# An antibody Fv against RatA, mutation by mutation

The target is RatA, the ribosome-associated toxin of the bacterial RatAB toxin-antitoxin module: MTEIHRSAQVPYGAAQMYALVTDVASYPQFLPWCDNVEVLQESDAEVQARVSLAVGKLHQHFTTRNRLQPYDSVVMELVEGPFKHLTGFWKFQPLDAGCHVSLDMRFEFKNTLTRLALGGPFNKFANTLMDAFIQRAHDMYG

The starting antibody Fv is: VH: QVQLVQSGAEVKKPGASVKVSCKASGYNFVFYVYNWVRQAPGQGLEWMGEIDPDDGETYYDEKFQGRVTMTRDTSISTAYMELSRLRSDDTAVYYCARSPGGIPGMPMYWGQGTTVTVSS VL: DIQMTQSPSFLSASVGDRVTITCRASQSIGKMLAWYQQKPEKAPKRLIYKAKYPESGVPSRFSGSGSGTEFTLTISSLQPEDFATYYCQQYDLGPWTFGQGTKLEIK

A model of the two together, with the target as the first chain:
Amino acid sequence: MTEIHRSAQVPYGAAQMYALVTDVASYPQFLPWCDNVEVLQESDAEVQARVSLAVGKLHQHFTTRNRLQPYDSVVMELVEGPFKHLTGFWKFQPLDAGCHVSLDMRFEFKNTLTRLALGGPFNKFANTLMDAFIQRAHDMYG
Amino acid sequence: QVQLVQSGAEVKKPGASVKVSCKASGYNFVFYVYNWVRQAPGQGLEWMGEIDPDDGETYYDEKFQGRVTMTRDTSISTAYMELSRLRSDDTAVYYCARSPGGIPGMPMYWGQGTTVTVSS
Amino acid sequence: DIQMTQSPSFLSASVGDRVTITCRASQSIGKMLAWYQQKPEKAPKRLIYKAKYPESGVPSRFSGSGSGTEFTLTISSLQPEDFATYYCQQYDLGPWTFGQGTKLEIK
């Protein structure tokens, strides 16, 4: 089980940061590893999406169910993919000037062969995901 | 702010070695891969190799295999490229550049470049 | 190694012109292609990645297209600041090779 914990204070509001994280269809525009996102189901409370990754010759996809608490949090759960377990939790805490954004992820690959093949690339992706969203926020709202 | 600051210009004689540094700031150094790219006067960009600072693993273009060594010091967030047995055609500007997270190659953030002149 | 060949190597054009620069890979690279702009005595600046996605702040007159072995960068209406050298780079299979460059000069 791998655990990733990242947080940052940003000069953008909680609603602004929530909007970036929940706009999954835009991910290919600013996440270079993300080849495609297919929105399978969408409502005010839930988004189910299939995310396709392309890193060199490595091509993989996974499907998540994202449970939404508007402007507050997003809970990401695995539906399908090369993982035994995958969960994510985004939290957006308002501050006087901006917000405190945190991401907690936990994942485990289906088996040792999958972990050896995918673990390095995915670990770097997971550890840099917050940086990518902060940069997107600067580009969109700065 | 993401920054890559390289060491200053070098003048070397043929047969010598040069070691260029690239200090990173504004982000976590070990989460990204660092490329070295050179450009001879009036010529195009030439990818030399990369280093993953997390484990120190390197990958060099065959052209430089045996002459180039890429290293890092994680305690000061600095990548290094050393080129040995210099020749006059190694005269170039040498860039360090950071790849996107989770993707080797395709650098977005570039250092200012280091001019290395090899002359007798 | 995957060879990247740009065409033309040199281009003379006027402000307001539409220009197209092509990049051919020696084998299929899917969409794993980036475009860079470099001005004299400056580090390269990435313009386009994944063949078609512009970086933040890149003017809309820049567009990319292609997949497989053939790719294009198009500037729909040249501006004075666009006169530079342009490079493609593949990032599908290491080493991450660059094209030889296309120098775009004012006519």

The site on RatA spans a stretch from P28 to D35 that includes the nonpolar P32 and W33, a strand and loop from A54 to K57, and a helical surface bearing K124, N127, T128 and D131. Binder residues carry H: for the heavy chain or L: for the light chain, and target residues have no prefix. Numbering is sequential along each chain.

All structures and binding effects here are computed, so however reasonable they look, they remain predictions. Each variant is built on and compared with the current lead, the best design so far. At first this is the starting Fv, whose placement on RatA is uncertain.

## H:I103F

Exchanging isoleucine for phenylalanine in CDR-H3 gives a predicted loss. The side chain stays hydrophobic but becomes larger and flatter. Neither design has a reliable pose, so contacts cannot explain the result.

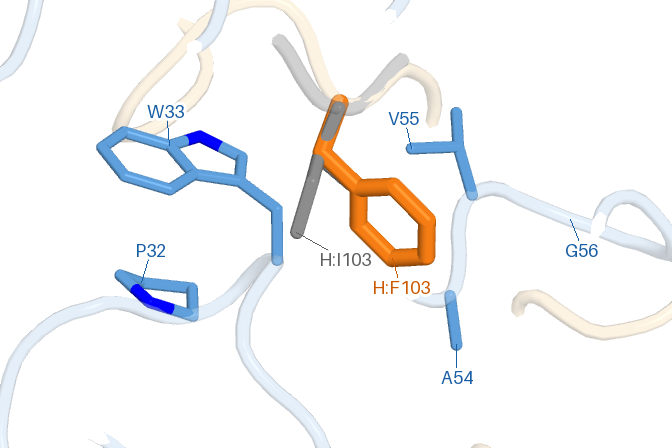
H:I103F near target P32, W33 and V55, with the old side chain gray, the new one orange and target residues blue. Each close-up shows one of several predicted models, with close polar atoms joined by dashes; the text follows the consensus of the predictions, so the two can differ.

## H:F31T

Threonine in place of this CDR-H1 phenylalanine brings a predicted loss. Giving up a broad aromatic surface may be the cost, but the binder's position is too uncertain to say.

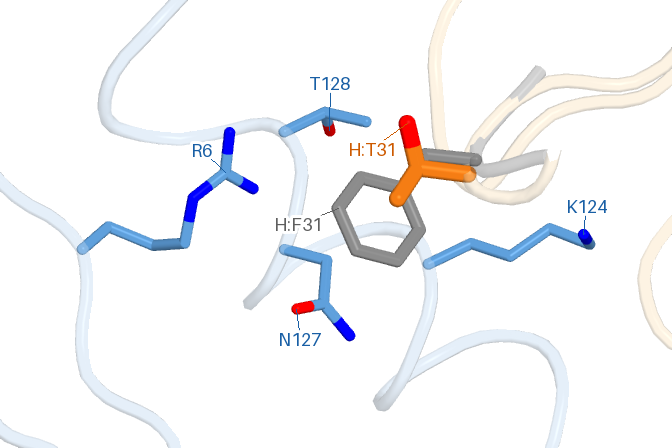
H:F31T beside target R6, K124, N127 and T128.

## H:D52W

In CDR-H2, turning aspartate into tryptophan leads to a predicted loss. A small acid becomes a bulky neutral ring system, with no trustworthy interface on which to judge either.

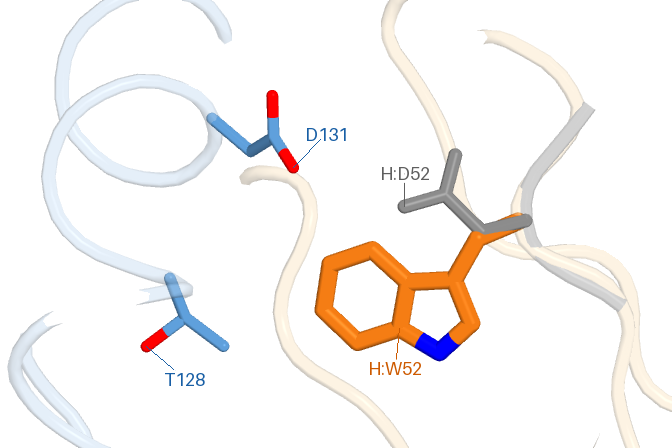
H:D52W near target T128 and D131, with the old binder laid onto the new pose.

## H:Y32F

This CDR-H1 tyrosine becomes phenylalanine, for a predicted loss. Only the hydroxyl is removed, which suggests that it matters, although neither model is firm enough to identify a partner.

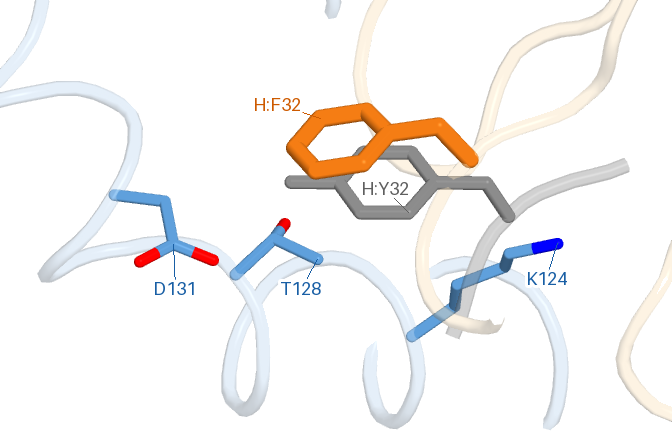
H:Y32F with target K124, T128 and D131.

## L:Y49V + L:Y91L

Replacing a framework tyrosine with valine and a CDR-L3 tyrosine with leucine yields a predicted loss. Both positions give up a ring and a hydroxyl, and their effects cannot be separated. The pose remains unresolved, and the starting Fv is still the current lead.

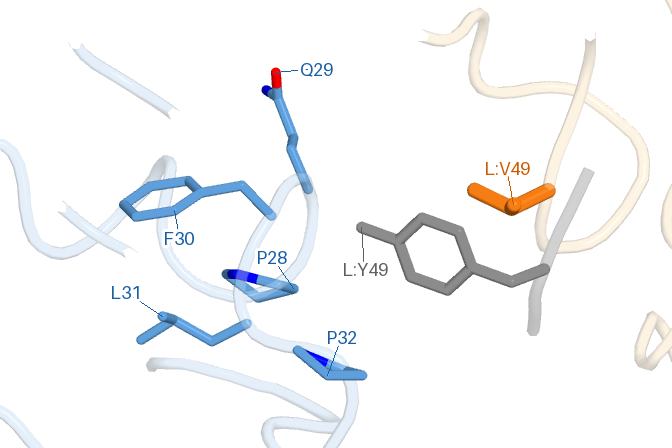
L:Y49V beside target P28 through P32.

## L:M32R

Arginine for methionine in CDR-L1 produces a predicted gain and is carried forward. The binder now takes a credible pose, with L:R32 grazing target A54, G56 and H59. A polar residue may be easier to accommodate here than methionine, but such light contacts do not explain the gain.

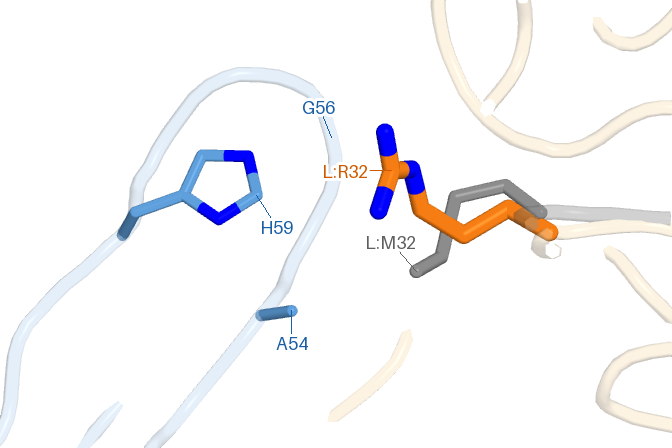
L:M32R near target A54, G56 and H59.

## H:I103M

Changing the CDR-H3 isoleucine to methionine leaves predicted binding about the same. Both side chains rest against target P32, W33 and V55, so this nonpolar patch seems to accept either a branched or a flexible chain of similar size. The earlier phenylalanine may have been too bulky. The current lead keeps isoleucine.

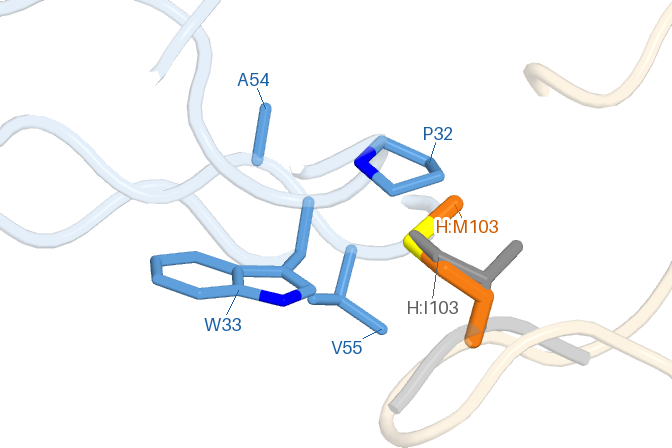
H:I103M among target P32, W33, A54 and V55.

## H:F31T + L:R32Q

Pairing threonine in CDR-H1 with glutamine in CDR-L1 causes a large predicted loss. In the current lead, H:F31 lies against target N127 and L:R32 brushes the region around G56, whereas the variant cannot be placed reliably. H:F31T alone is unfavorable in the starting Fv, but its share of this loss is unknown.

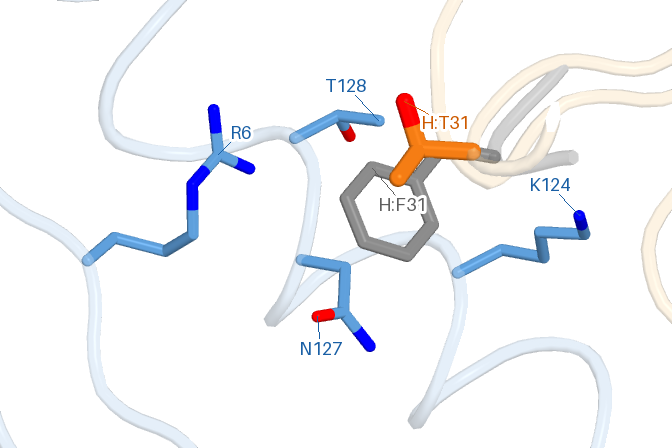
H:F31T with target R6, K124, N127 and T128.

## L:D92Y + L:L93D

Tyrosine and aspartate at these adjacent CDR-L3 positions deliver a large predicted gain, and both join the current lead. Beforehand, L:D92 forms a salt bridge with target K57 while L:L93 leans on the same lysine. Afterwards, L:D93 supplies both the salt bridge and the packing. L:Y92 lies against G56 and K57, and its backbone hydrogen-bonds to that of K57.

In effect, the negative charge moves along by one residue and a ring covers the loop, where glycine leaves the backbone accessible. This combination plausibly outweighs the lost packing of H:P104 against target V55, though neither mutation can be credited alone.

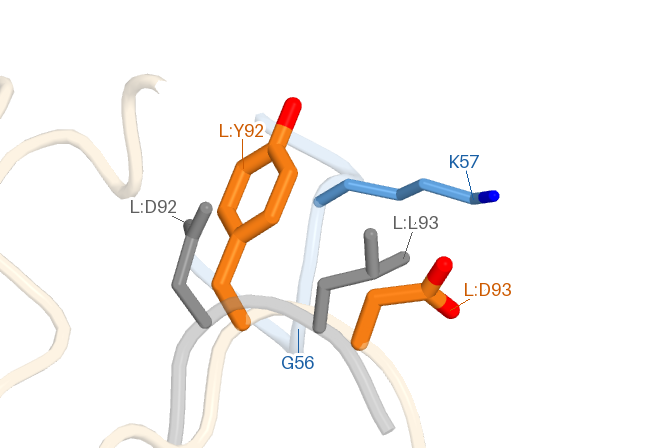
L:D92Y + L:L93D at target G56 and K57.

## L:K50V

A large predicted loss follows when this CDR-L2 lysine becomes valine. L:K50 lies along target P32 and hydrogen-bonds to the backbone of P28, L31 and C34, as suits an ammonium group among carbonyl oxygens. Valine lacks both the reach and the donor group, and only skims P32 and D35. L:Y92 also loses its packing against G56.

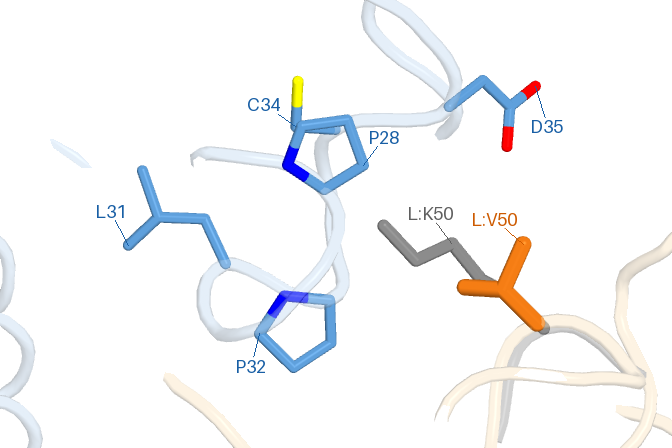
L:K50V with target P28, L31, P32, C34 and D35.

## L:R32S

Shortening the CDR-L1 arginine to serine gives a predicted gain, making this variant the current lead. By this stage L:R32 has a salt bridge to target D35 and sits against A54, whereas serine merely brushes G56. The contacts do not account for the improvement. Across methionine, arginine, glutamine and serine, one consistent reading is that a small polar side chain fits most easily.

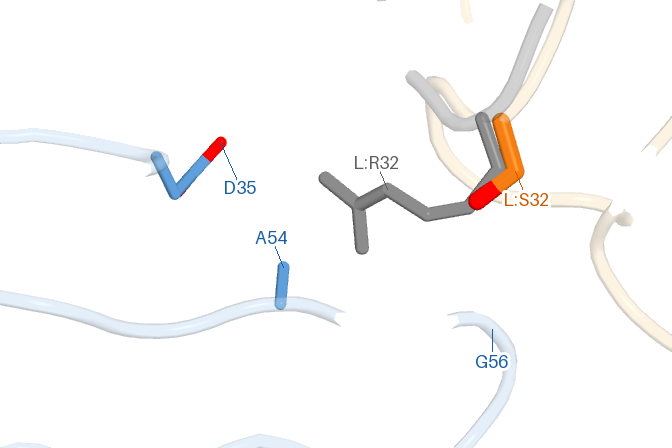
L:R32S near target D35, A54 and G56.

## H:G102P

Proline in place of this CDR-H3 glycine results in a large predicted loss. H:G102 makes glancing contact with target V55, P121, K124 and F125, and with proline the pose becomes uncertain. The ring may crowd the target or forbid a backbone shape that the loop needs.

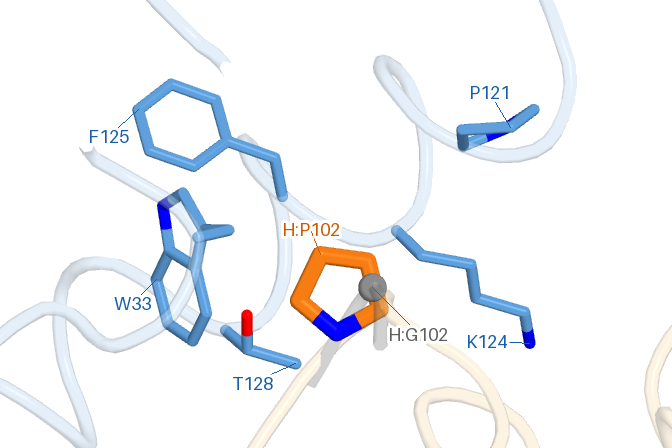
H:G102P among target W33, P121, K124, F125 and T128.

## H:Y32M

With methionine replacing the CDR-H1 tyrosine, the predicted loss is large. H:Y32 rests on target T128 and hydrogen-bonds to D131, while the variant has no dependable placement. Together with the earlier H:Y32F, this suggests that the helix favors a ring tipped with a hydroxyl.

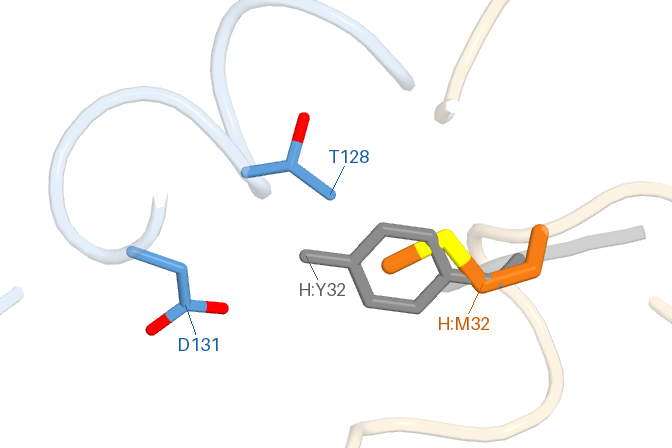
H:Y32M beside target T128 and D131.

## H:F31L

Swapping the CDR-H1 phenylalanine for leucine comes out as a predicted loss. H:F31 packs against target R6 and N127, while leucine keeps N127 and trades R6 for T128. A flat ring probably suits the planar end of that arginine better than a branched chain does.

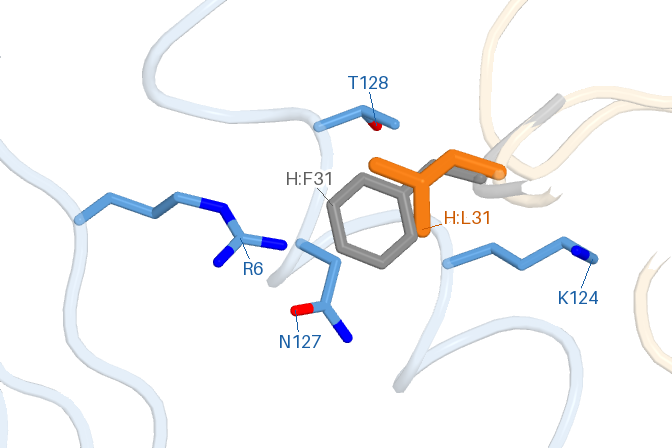
H:F31L near target R6, K124, N127 and T128.

## H:Y32N + L:Y53V

Asparagine in CDR-H1 together with valine in CDR-L2 brings a large predicted loss. H:N32 lacks the hydrogen bond to target D131 and only grazes K124 and T128. L:V53 scarcely reaches P28 and Q29, where tyrosine sits snugly.

Elsewhere, H:P100 loses its packing on P32, and L:Y49 its hydrogen bonds to the Q29 and F30 backbone. New packing of H:Y27 on R6 and a hydrogen bond from H:N28 to D131 apparently do not compensate. Either mutation, or both, could be responsible.

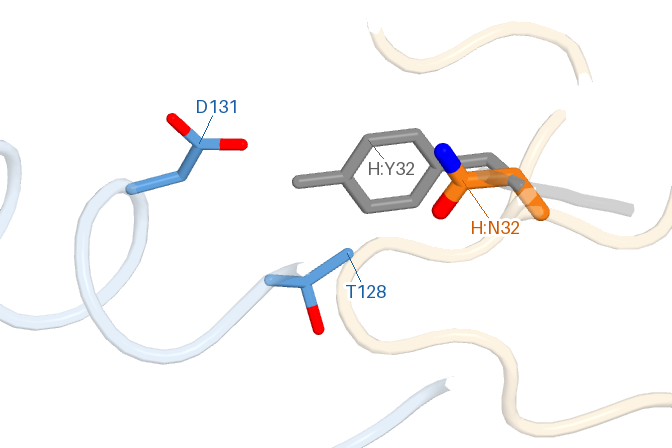
H:Y32N with target T128 and D131.

## H:D52W

Tryptophan for the CDR-H2 aspartate, now made in the current lead, gives a large predicted loss. H:D52 forms a salt bridge with target K124, whereas tryptophan can only pack against it. H:D54 picks up a salt bridge to K124 without rescuing the variant, so the location of the charge or the added bulk likely matters.

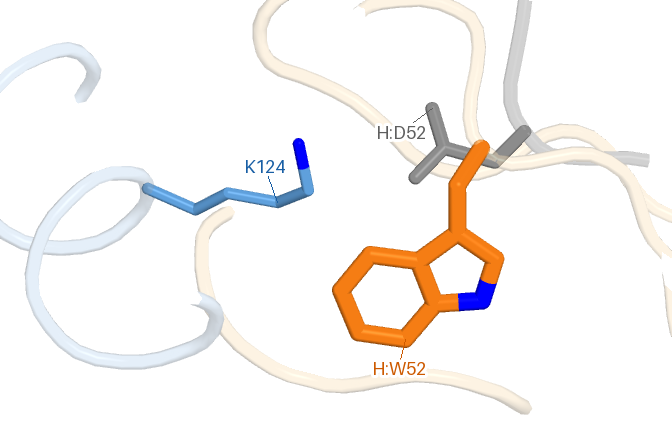
H:D52W beside target K124.

## H:F31S + L:Y49R

Combining serine in CDR-H1 with arginine in the light-chain framework leads to a predicted loss. H:S31 trades packing on target R6 and N127 for faint contact with K124, N127 and T128. L:Y49 lies against P32 and hydrogen-bonds to the backbone of P28, Q29 and F30, but arginine retains only the bond to Q29. L:Y53 also loses its packing on P28. Both regions give up contacts, so the loss cannot be assigned to one mutation.

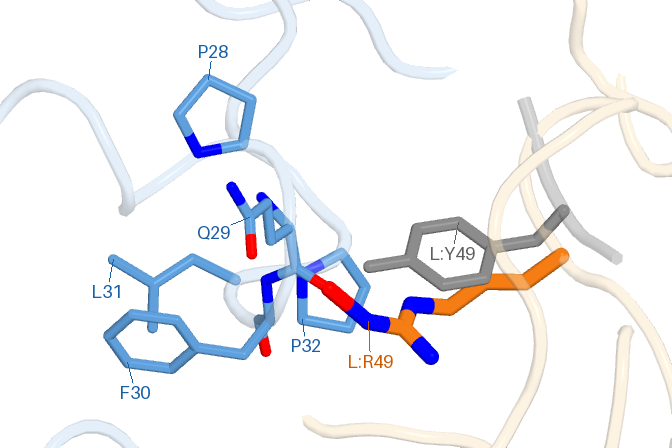
L:Y49R alongside target P28 through P32.

## The overall best design

The best design carries L:M32S + L:D92Y + L:L93D and shows a large predicted gain over the start, with a confidently modelled interface.

Its sequence is: VH: QVQLVQSGAEVKKPGASVKVSCKASGYNFVFYVYNWVRQAPGQGLEWMGEIDPDDGETYYDEKFQGRVTMTRDTSISTAYMELSRLRSDDTAVYYCARSPGGIPGMPMYWGQGTTVTVSS VL: DIQMTQSPSFLSASVGDRVTITCRASQSIGKSLAWYQQKPEKAPKRLIYKAKYPESGVPSRFSGSGSGTEFTLTISSLQPEDFATYYCQQYYDGPWTFGQGTKLEIK

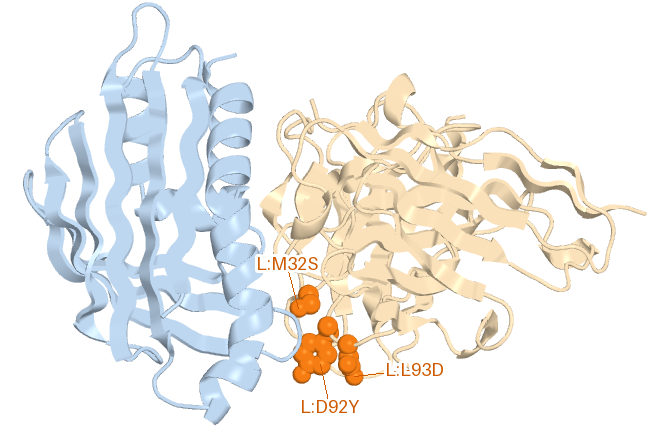
The final complex, with RatA pale blue, the binder pale orange and side chains that differ from the start as orange spheres.

## What RatA wants from a binder

Along target P28 to C34, the predictions favor long side chains that hydrogen-bond to exposed backbone, namely L:K50 and L:Y49, with L:Y53 and H:P100 packing nearby. The patch of P32, W33 and V55 suits a medium-sized hydrophobic residue at H:103, either isoleucine or methionine.

For the target lysines, the models prefer acidic partners: H:D52 for K124, and L:D93 for K57, accompanied by the ring of L:Y92. On the helix they favor H:Y32 against T128 and D131, and H:F31 against N127 and nearby R6. Small residues fare best at H:102 (glycine) and L:32 (serine).

The predictions argue against shortening L:K50, removing the CDR-H1 rings or the H:Y32 hydroxyl, placing proline at H:102, and putting bulky aromatics at H:52 or H:103.